# Mutating an antibody against a DUF305 protein

The target was a DUF305 domain-containing protein from Alphaproteobacteria. Its binding site was mostly helical, with methionines and other nonpolar residues set among charged side chains.

Target sequence: MQNYRIDNLHPEISMKPALLAAFLLAPLPLLAQEADHSGHMMHGNESPATMAFMEANMKMHGAMEIEYTGDADIDFVRGMIAHHQGAIDMARVVLEHGDDPEVKKLAEEIIAAQESEIRWMTEWLEKNGG

The binder was an antibody Fv, made of heavy-chain (HC) and light-chain (LC) variable domains.

Starting sequences: VH: QVQLQESGPGLVKPSETLSLTCTVSGFPIIRDDWHWVRQAPGKGLEWLGVIFFGGTKRYNTPFTSRLTISVDTSKNQFSLKLSSVTAADTAVYYCARLTGAEDHHWGQGTLVTVSS VL: EIVLTQSPDFQSVTPKEKVTITCRASQTVNFFLHWYQQKPDQSPKLLIKHASILESGIPSRFSGSGSGTDFTLTINSLEAEDAATYYCQQSFKYPFTFGQGTKLEIK

Here is the predicted structure of the unmutated complex.
């Protein structure tokens, strides 16, 4: 079980659902053109961290190509699991390659919060035919 | 240290279902996506599919009608079922972690023989 | 489906020599091309990630280069333990695919 819950706030740090969603939707500078899948890649910084971020974004894109059922609740939960996994992947990249302790602390909190939400969403799908 | 270990029957009869489980140690499966790969004796590597722990799946085209990959988060395991097997499905089956922020990992592989 | 074609299929090589193995993709895979080594009765072992990133613990005689559709694995001074089959693998698009393999033997 995660040490953090969205409703169980830490004194200094609170992770709101809107902030977590913003991290999931915020493009990395190098990956800002992800919507262009014509096979073109931006040339720029090819560091190990940059390649890992690009891989995380491509993996999230693949995971998000769910087969829509037409049930908004099921489709939302399935898509949101994929979004959360992408954020966890990016957080792990910064934990491995980053240097700033404040950013790393944020990454750890993101992982904990989003793993908790993924467990809830996974259990919800199991109970509701998803 | 992350470890992946395949388990399941080594012999399956034709037309039956091949069923394997991969147990993941040292890493929560909810943090990554998980792959199955196989290798027929003397042949190359063949990617079978992936499951994201949240249920999204991708299968290699020849397997879309016969393959099911599933996850059990409470046991930290993911599984493979391949229905209607023939001798052509005889192979070493690997579970693997092939992408992500952390290193790639492979199970040791388990030979499954399809024979009467 | 992205097809990866390796060349050569087989090569017999003298120790200490330089070995070059190529992998050509049927469409761009950008940098998402990986190289594995597999010895008999063993699991594949990752050598090179993202075309050119040498994995921890892999000898520096191994290197990778390329992007897009054309990739090369180089072993600069072949050692006896490098006798193995080598595979390229792309992770740019699902389904993931492997090259057909290149078997290296020592003369």
């Amino acid at each position: 079980m995660q040490n953090y819950r969205i409703d169980n706030l830490h004194p200094e740090i609170s992770m709101k659902p809107a902030l977590l969603a913003a991290f999931l939707l915020a493009p990395l500078p190098l990956l800002a053109q992800e919507a262009d899948h014509s096979g073109h890649m931006m040339h720029g910084n090819e560091s190990p961290a940059t390649m890992a971020f690009m891989e995380a974004n491509m993996k999230m894109h693949g995971a998000m190509e769910i087969e829509y059922t037409g049930d908004a609740d099921i489709d939302f939960v399935r898509g949101m699991i994929a979004h959360h996994q992408g954020a966890i992947d990016m957080a792990r990249v910064v934990l491995e390659h980053g240097d700033d302790p404040e950013v790393k602390k944020l990454a750890e909190e993101i992982i904990a919060a989003q793993e908790s939400e993924i467990r809830w969403m996974t259990e919800w799908l199991e109970k509701n035919g998803g | 240290q992350v470890q992946l270990q395949e388990s399941g029957p080594g012999l399956v009869k034709p037309s039956e279902t091949l069923s394997l489980t991969c147990t993941v140690s040292g890493f929560p499966i909810i943090r990554d996506d998980w792959h199955w790969v196989r290798q027929a004796p003397g042949k190359g590597l063949e990617w079978l599919g992936v499951i994201f722990f949240g249920g999204t799946k991708r299968y290699n085209t020849p397997f879309t009608s016969r393959l099911t990959i599933s996850v059990d988060t409470s046991k930290n395991q993911f599984s493979l079922k391949l229905s209607s097997v023939t001798a052509a499905d005889t192979a070493v089956y690997y579970c693997a972690r092939l992408t992500g922020a952390e290193d790639h990992h492979w199970g040791q592989g388990t030979l499954v023989t399809v024979s009467s | 489906e992205i097809v990866l074609t390796q060349s050569p299929d087989f090569q017999s090589v003298t120790p200490k020599e330089k070995v070059t193995i190529t992998c050509r993709a049927s469409q761009t895979v950008n940098f998402f091309l990986h190289w594995y080594q597999q010895k008999p009765d063993q699991s594949p072992k990752l050598l090179i990630k993202h075309a050119s990133i040498l994995e921890s613990g892999i000898p520096s005689r191994f290197s990778g280069s390329g992007s897009g559709t054309d990739f090369t694995l180089t072993i600069n001074s072949l050692e006896a333990e490098d006798a193995a089959t080598y595979y390229c693998q792309q992770s740019f698009k699902y389904p993931f695919t492997f090259g057909q393999g290149t078997k290296l033997e020592i003369k």

None of these antibodies was made or tested, and all structures and binding effects were predicted. Numbering runs sequentially along each chain. Antibody residues are labelled HC or LC, and unlabelled numbered residues belong to the target. The starting design served as the first running best.

## 1. Leucine in place of LC Phe32

LC Phe32, in the CDR-L1 loop, rested against the target's Met54, Glu55 and Met58. Compared with the running best, leucine was a wash for predicted binding and was not kept. It still reached Glu55 and Met58 but lost Met54, and the backbone hydrogen bond from HC Gly100 to Glu55 disappeared. Leucine apparently preserved enough of the packing.

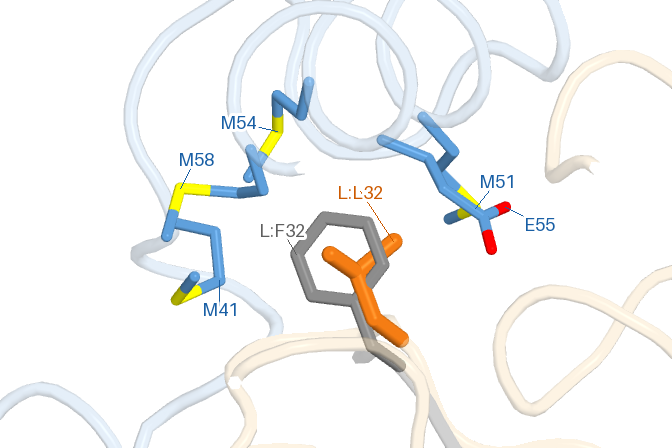
Leucine (orange) in place of LC Phe32 (gray), with target residues including Met54, Glu55 and Met58 in blue. These views use one predicted model apiece and draw its polar contacts as dashes; the text goes by what most predictions agree on, which may be fewer bonds.

## 2. Isoleucine in place of LC Thr28

LC Thr28, also in CDR-L1, lay against Gly39. On this prediction, isoleucine made binding no different, so threonine stayed. The new side chain found no lasting contact, suggesting that touching Gly39 was worth little.

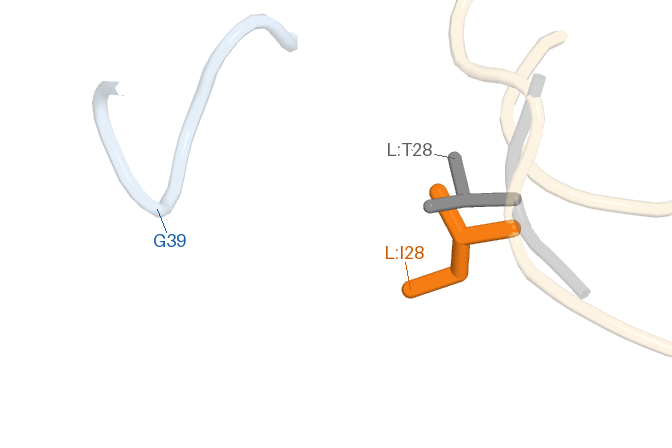
Isoleucine in place of LC Thr28, with target Gly39.

## 3. Histidine in place of HC Thr99

HC Thr99, in CDR-H3, leaned on Glu55. The computed verdict on histidine was neutral for binding, and it was set aside. It touched Lys59 instead, probably trading one contact for another of similar value.

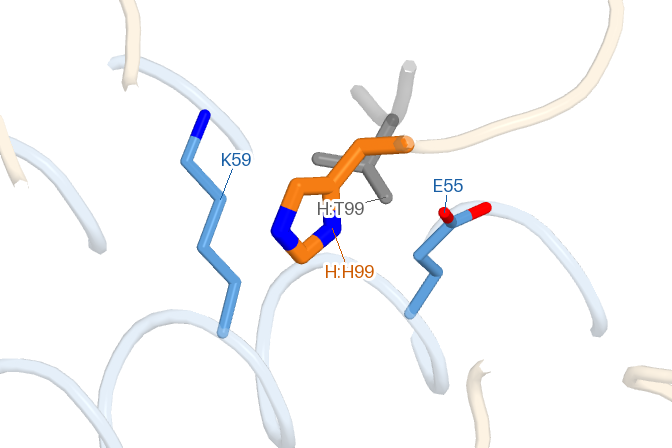
Histidine in place of HC Thr99, with target Glu55 and Lys59.

## 4. Proline in place of HC Phe53

HC Phe53, in CDR-H2, contacted Gln85 and Ile118. With proline in place, predicted binding rose, and this mutant became the running best.

Proline kept only Gln85. The antibody shifted on the target, LC Ile53 left Met51, and LC Tyr94 left Gly62. These losses did not explain the gain, though a compact residue that restricts the backbone may have helped the loop settle.

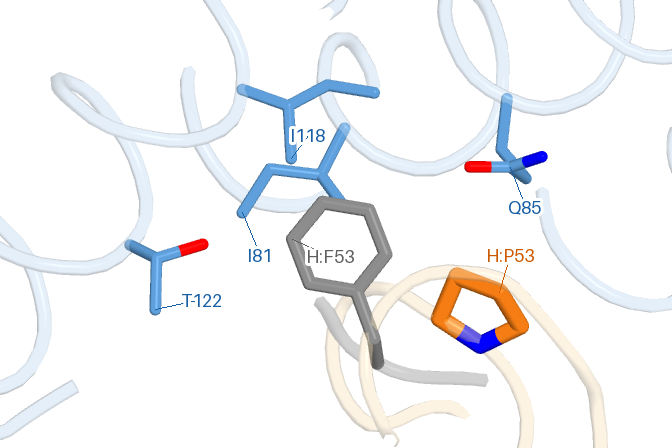
Proline in place of HC Phe53, with target Ile81, Gln85, Ile118 and Thr122.

## 5. Tryptophan in place of LC Phe32

LC Phe32 still spanned Met54, Glu55 and Met58. With tryptophan, the antibody was expected to bind less tightly, so phenylalanine stayed. The larger ring kept Met54 and Glu55 but lost Met58, perhaps because it fitted less well along the helix.

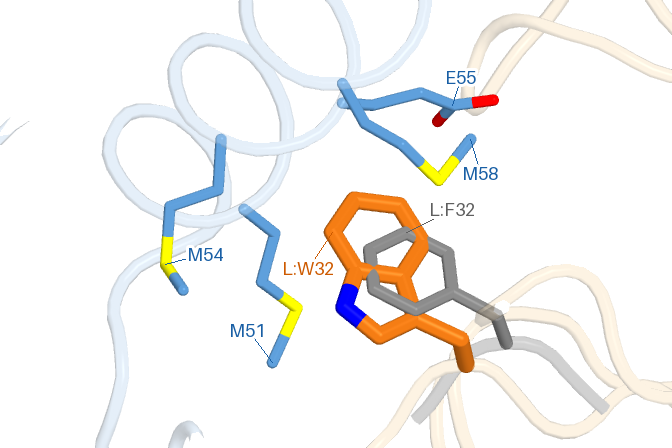
Tryptophan in place of LC Phe32, with target Met51, Met54, Glu55 and Met58.

## 6. Lysine in place of LC His50

In the running best, LC His50 of CDR-L2 sat against Met51. Lysine brought no clear gain or loss in predicted binding and was dropped. It held Met51 and formed a salt bridge with Glu55, while HC Arg31 gained packing against Glu115. The cost of stripping water from the charges may have offset their attraction.

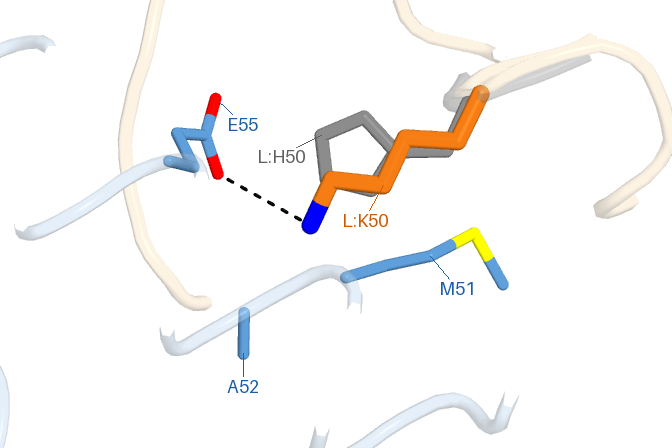
Lysine in place of LC His50, with target Met51, Ala52 and Glu55.

## 7. Arginine in place of LC Ser52

LC Ser52, in CDR-L2, had no consistent partner on the target. Arginine was predicted to leave binding much the same and was not retained. It only grazed Glu46, probably too lightly for the opposite charges to help.

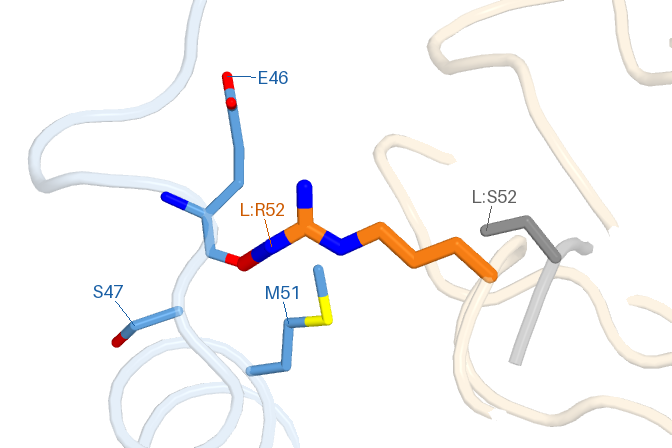
Arginine in place of LC Ser52, with target Glu46, Ser47 and Met51.

## 8. Lysine in place of HC Arg58

HC Arg58, in CDR-H2, formed a salt bridge with Glu65 in a target loop. Lysine was computed to stabilize binding, and it joined HC Pro53 in the running best.

Lysine preserved the bridge and also nestled against Gly62. Elsewhere, HC Arg31 gained a hydrogen bond to Gln85 and packing against Glu115, and LC Phe31 reached Met54. The smaller charged group may have allowed a closer fit across the site.

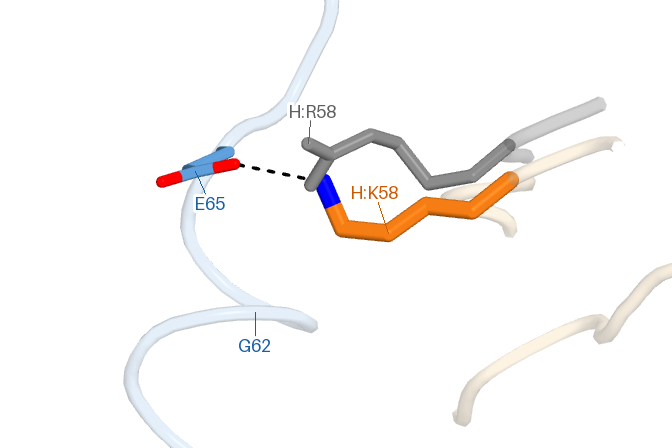
Lysine in place of HC Arg58, with target Gly62 and Glu65.

## 9. Isoleucine in place of LC Phe32

LC Phe32 now touched Met54 and Glu55. With isoleucine there, modelled binding fell, and the mutant was discarded.

Isoleucine contacted Met51 instead. LC Asn30 gained Met54 and LC Ser91 hydrogen-bonded to Glu55, but HC Gly100 lost its bond to Glu55, HC Ile30 left Ile118, and HC Arg31 lost its packing against Gln85. Since leucine had been tolerated, albeit in an earlier design, isoleucine's branching near the backbone may have been the problem.

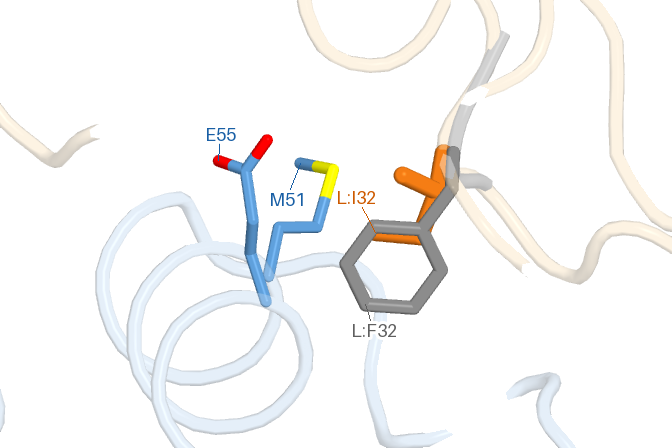
Isoleucine in place of LC Phe32, with target Met51 and Glu55 and the previous antibody overlaid on the new pose.

## 10. Tyrosine in place of LC Phe92

LC Phe92, in CDR-L3, just brushed Met58. Tyrosine roughly tied with the running best in predicted binding and was left behind. It skimmed Gly39 and Met58, while HC Arg31 lost a hydrogen bond to Gln85. The added hydroxyl seemingly found no useful partner.

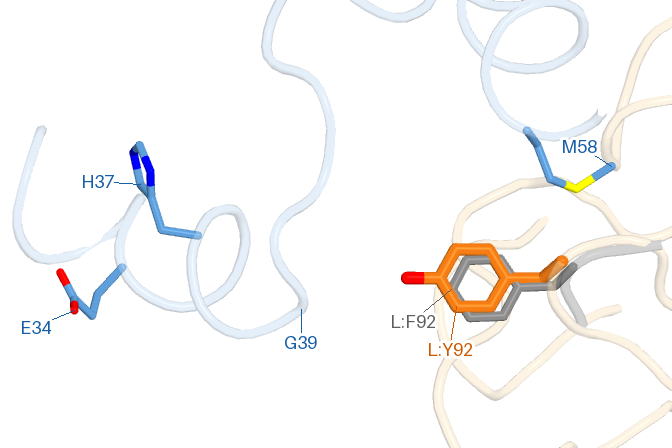
Tyrosine in place of LC Phe92, with target Glu34, His37, Gly39 and Met58.

## 11. Alanine in place of HC Phe52

HC Phe52, in CDR-H2, covered Gly62 and Ala63. On this prediction, alanine made binding stronger, and it was added to the running best.

Alanine retained Ala63, while HC Arg31 reached Ile118 and LC Phe92 settled onto Met58. The salt bridge from HC Asp33 to Lys59 was lost, as was the contact between HC Lys58 and Gly62. Glycine and alanine leave a helix's backbone exposed, so a bulky ring there may have propped other contacts apart.

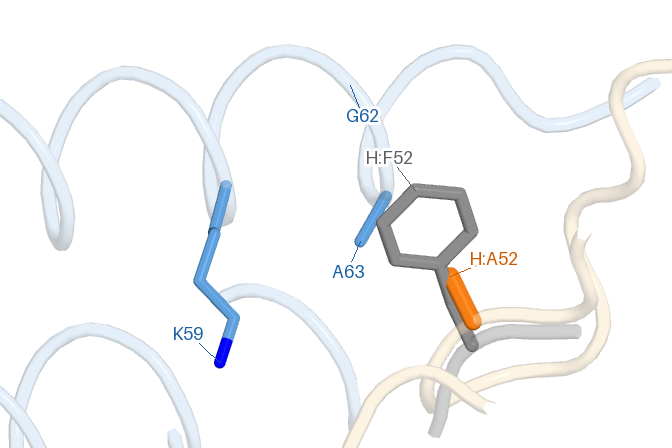
Alanine in place of HC Phe52, with target Lys59, Gly62 and Ala63.

## 12. Lysine in place of LC His50, revisited

By now, LC His50 both touched Met51 and hydrogen-bonded to Glu55. The computed effect of lysine on binding was again neutral, so histidine remained. Lysine kept Met51 and replaced the hydrogen bond with a salt bridge, apparently an even exchange.

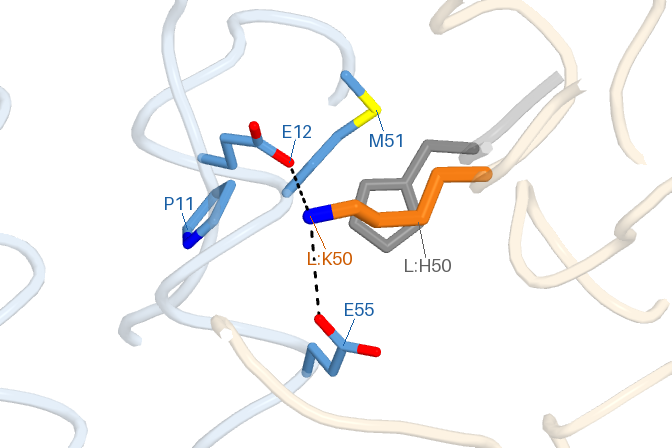
Lysine in place of LC His50, with target Pro11, Glu12, Met51 and Glu55.

## 13. Glutamine in place of HC Glu102

HC Glu102, in CDR-H3, made no persistent contact with the target. With glutamine, predicted binding stayed level, and the running best stood. Glutamine found no partner either, suggesting that this charge mattered little.

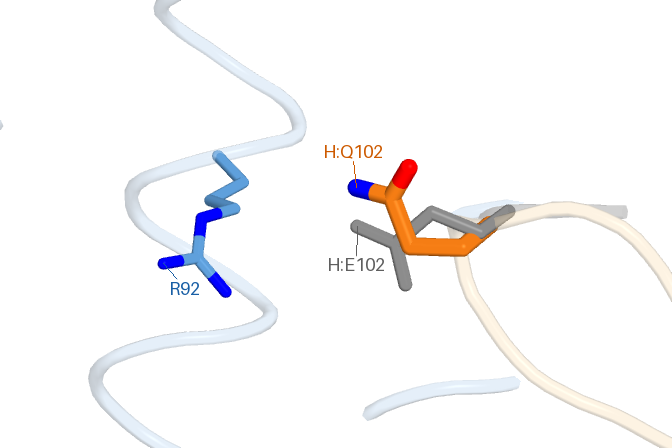
Glutamine in place of HC Glu102, with target Arg92 and the previous antibody overlaid on the new pose.

## 14. Aspartate in place of LC Asn30

LC Asn30, in CDR-L1, made glancing contact with Met41 and Met54. With aspartate, the antibody was expected to bind about as tightly, and the mutation was not adopted. Aspartate rested against Met41, and LC Phe31 gained Glu46. Methionine offers a negative charge no partner, which may explain the lack of benefit.

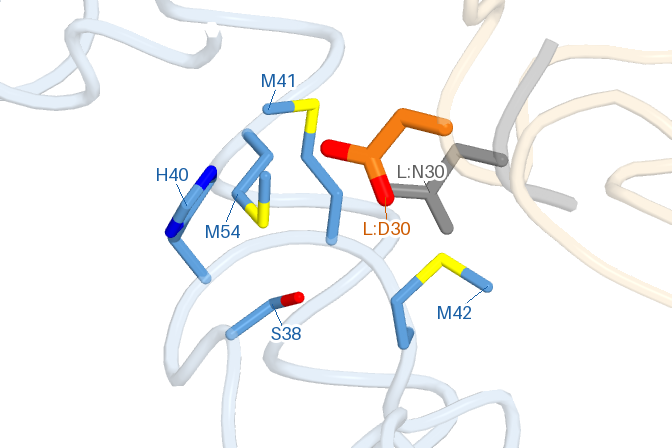
Aspartate in place of LC Asn30, with target residues including Met41 and Met54.

## The best design and what the target favors

The best design carried alanine in place of HC Phe52, proline in place of HC Phe53 and lysine in place of HC Arg58. In predicted binding, it ranked far above the start.

Final sequences: VH: QVQLQESGPGLVKPSETLSLTCTVSGFPIIRDDWHWVRQAPGKGLEWLGVIAPGGTKKYNTPFTSRLTISVDTSKNQFSLKLSSVTAADTAVYYCARLTGAEDHHWGQGTLVTVSS VL: EIVLTQSPDFQSVTPKEKVTITCRASQTVNFFLHWYQQKPDQSPKLLIKHASILESGIPSRFSGSGSGTDFTLTINSLEAEDAATYYCQQSFKYPFTFGQGTKLEIK

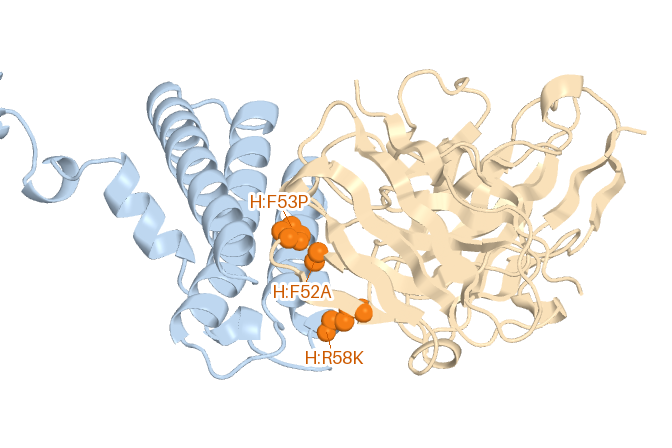
The final complex, with the target pale blue, the antibody pale orange and the side chains that differ from the start as orange spheres.

The predictions favored compact residues in CDR-H2, with HC Ala52 against Ala63 and HC Pro53 against Gln85, and lysine over arginine at HC position 58 to pair with Glu65. In the confidently modelled final interface, HC Arg31 engaged Gln85, Glu115 and Ile118, HC Asp32 paired with Lys59, and HC Thr56 and HC Gly100 hydrogen-bonded to Ala63 and Glu55, respectively. Those residues were never mutated, so their individual worth remained untested.

On the light chain, the models placed nonpolar side chains over Met51, Met54 and Met58, supplied by LC Phe31, LC Phe32, LC Ile53 and LC Phe92. LC position 32 accepted phenylalanine or, in the starting design, leucine, while either histidine or lysine at LC position 50 could partner Glu55.

Charge changes at the fringe brought no predicted benefit. The predictions argued against tryptophan or isoleucine at LC position 32, and against bulky phenylalanines at HC positions 52 and 53, where smaller side chains did better despite touching less of the target.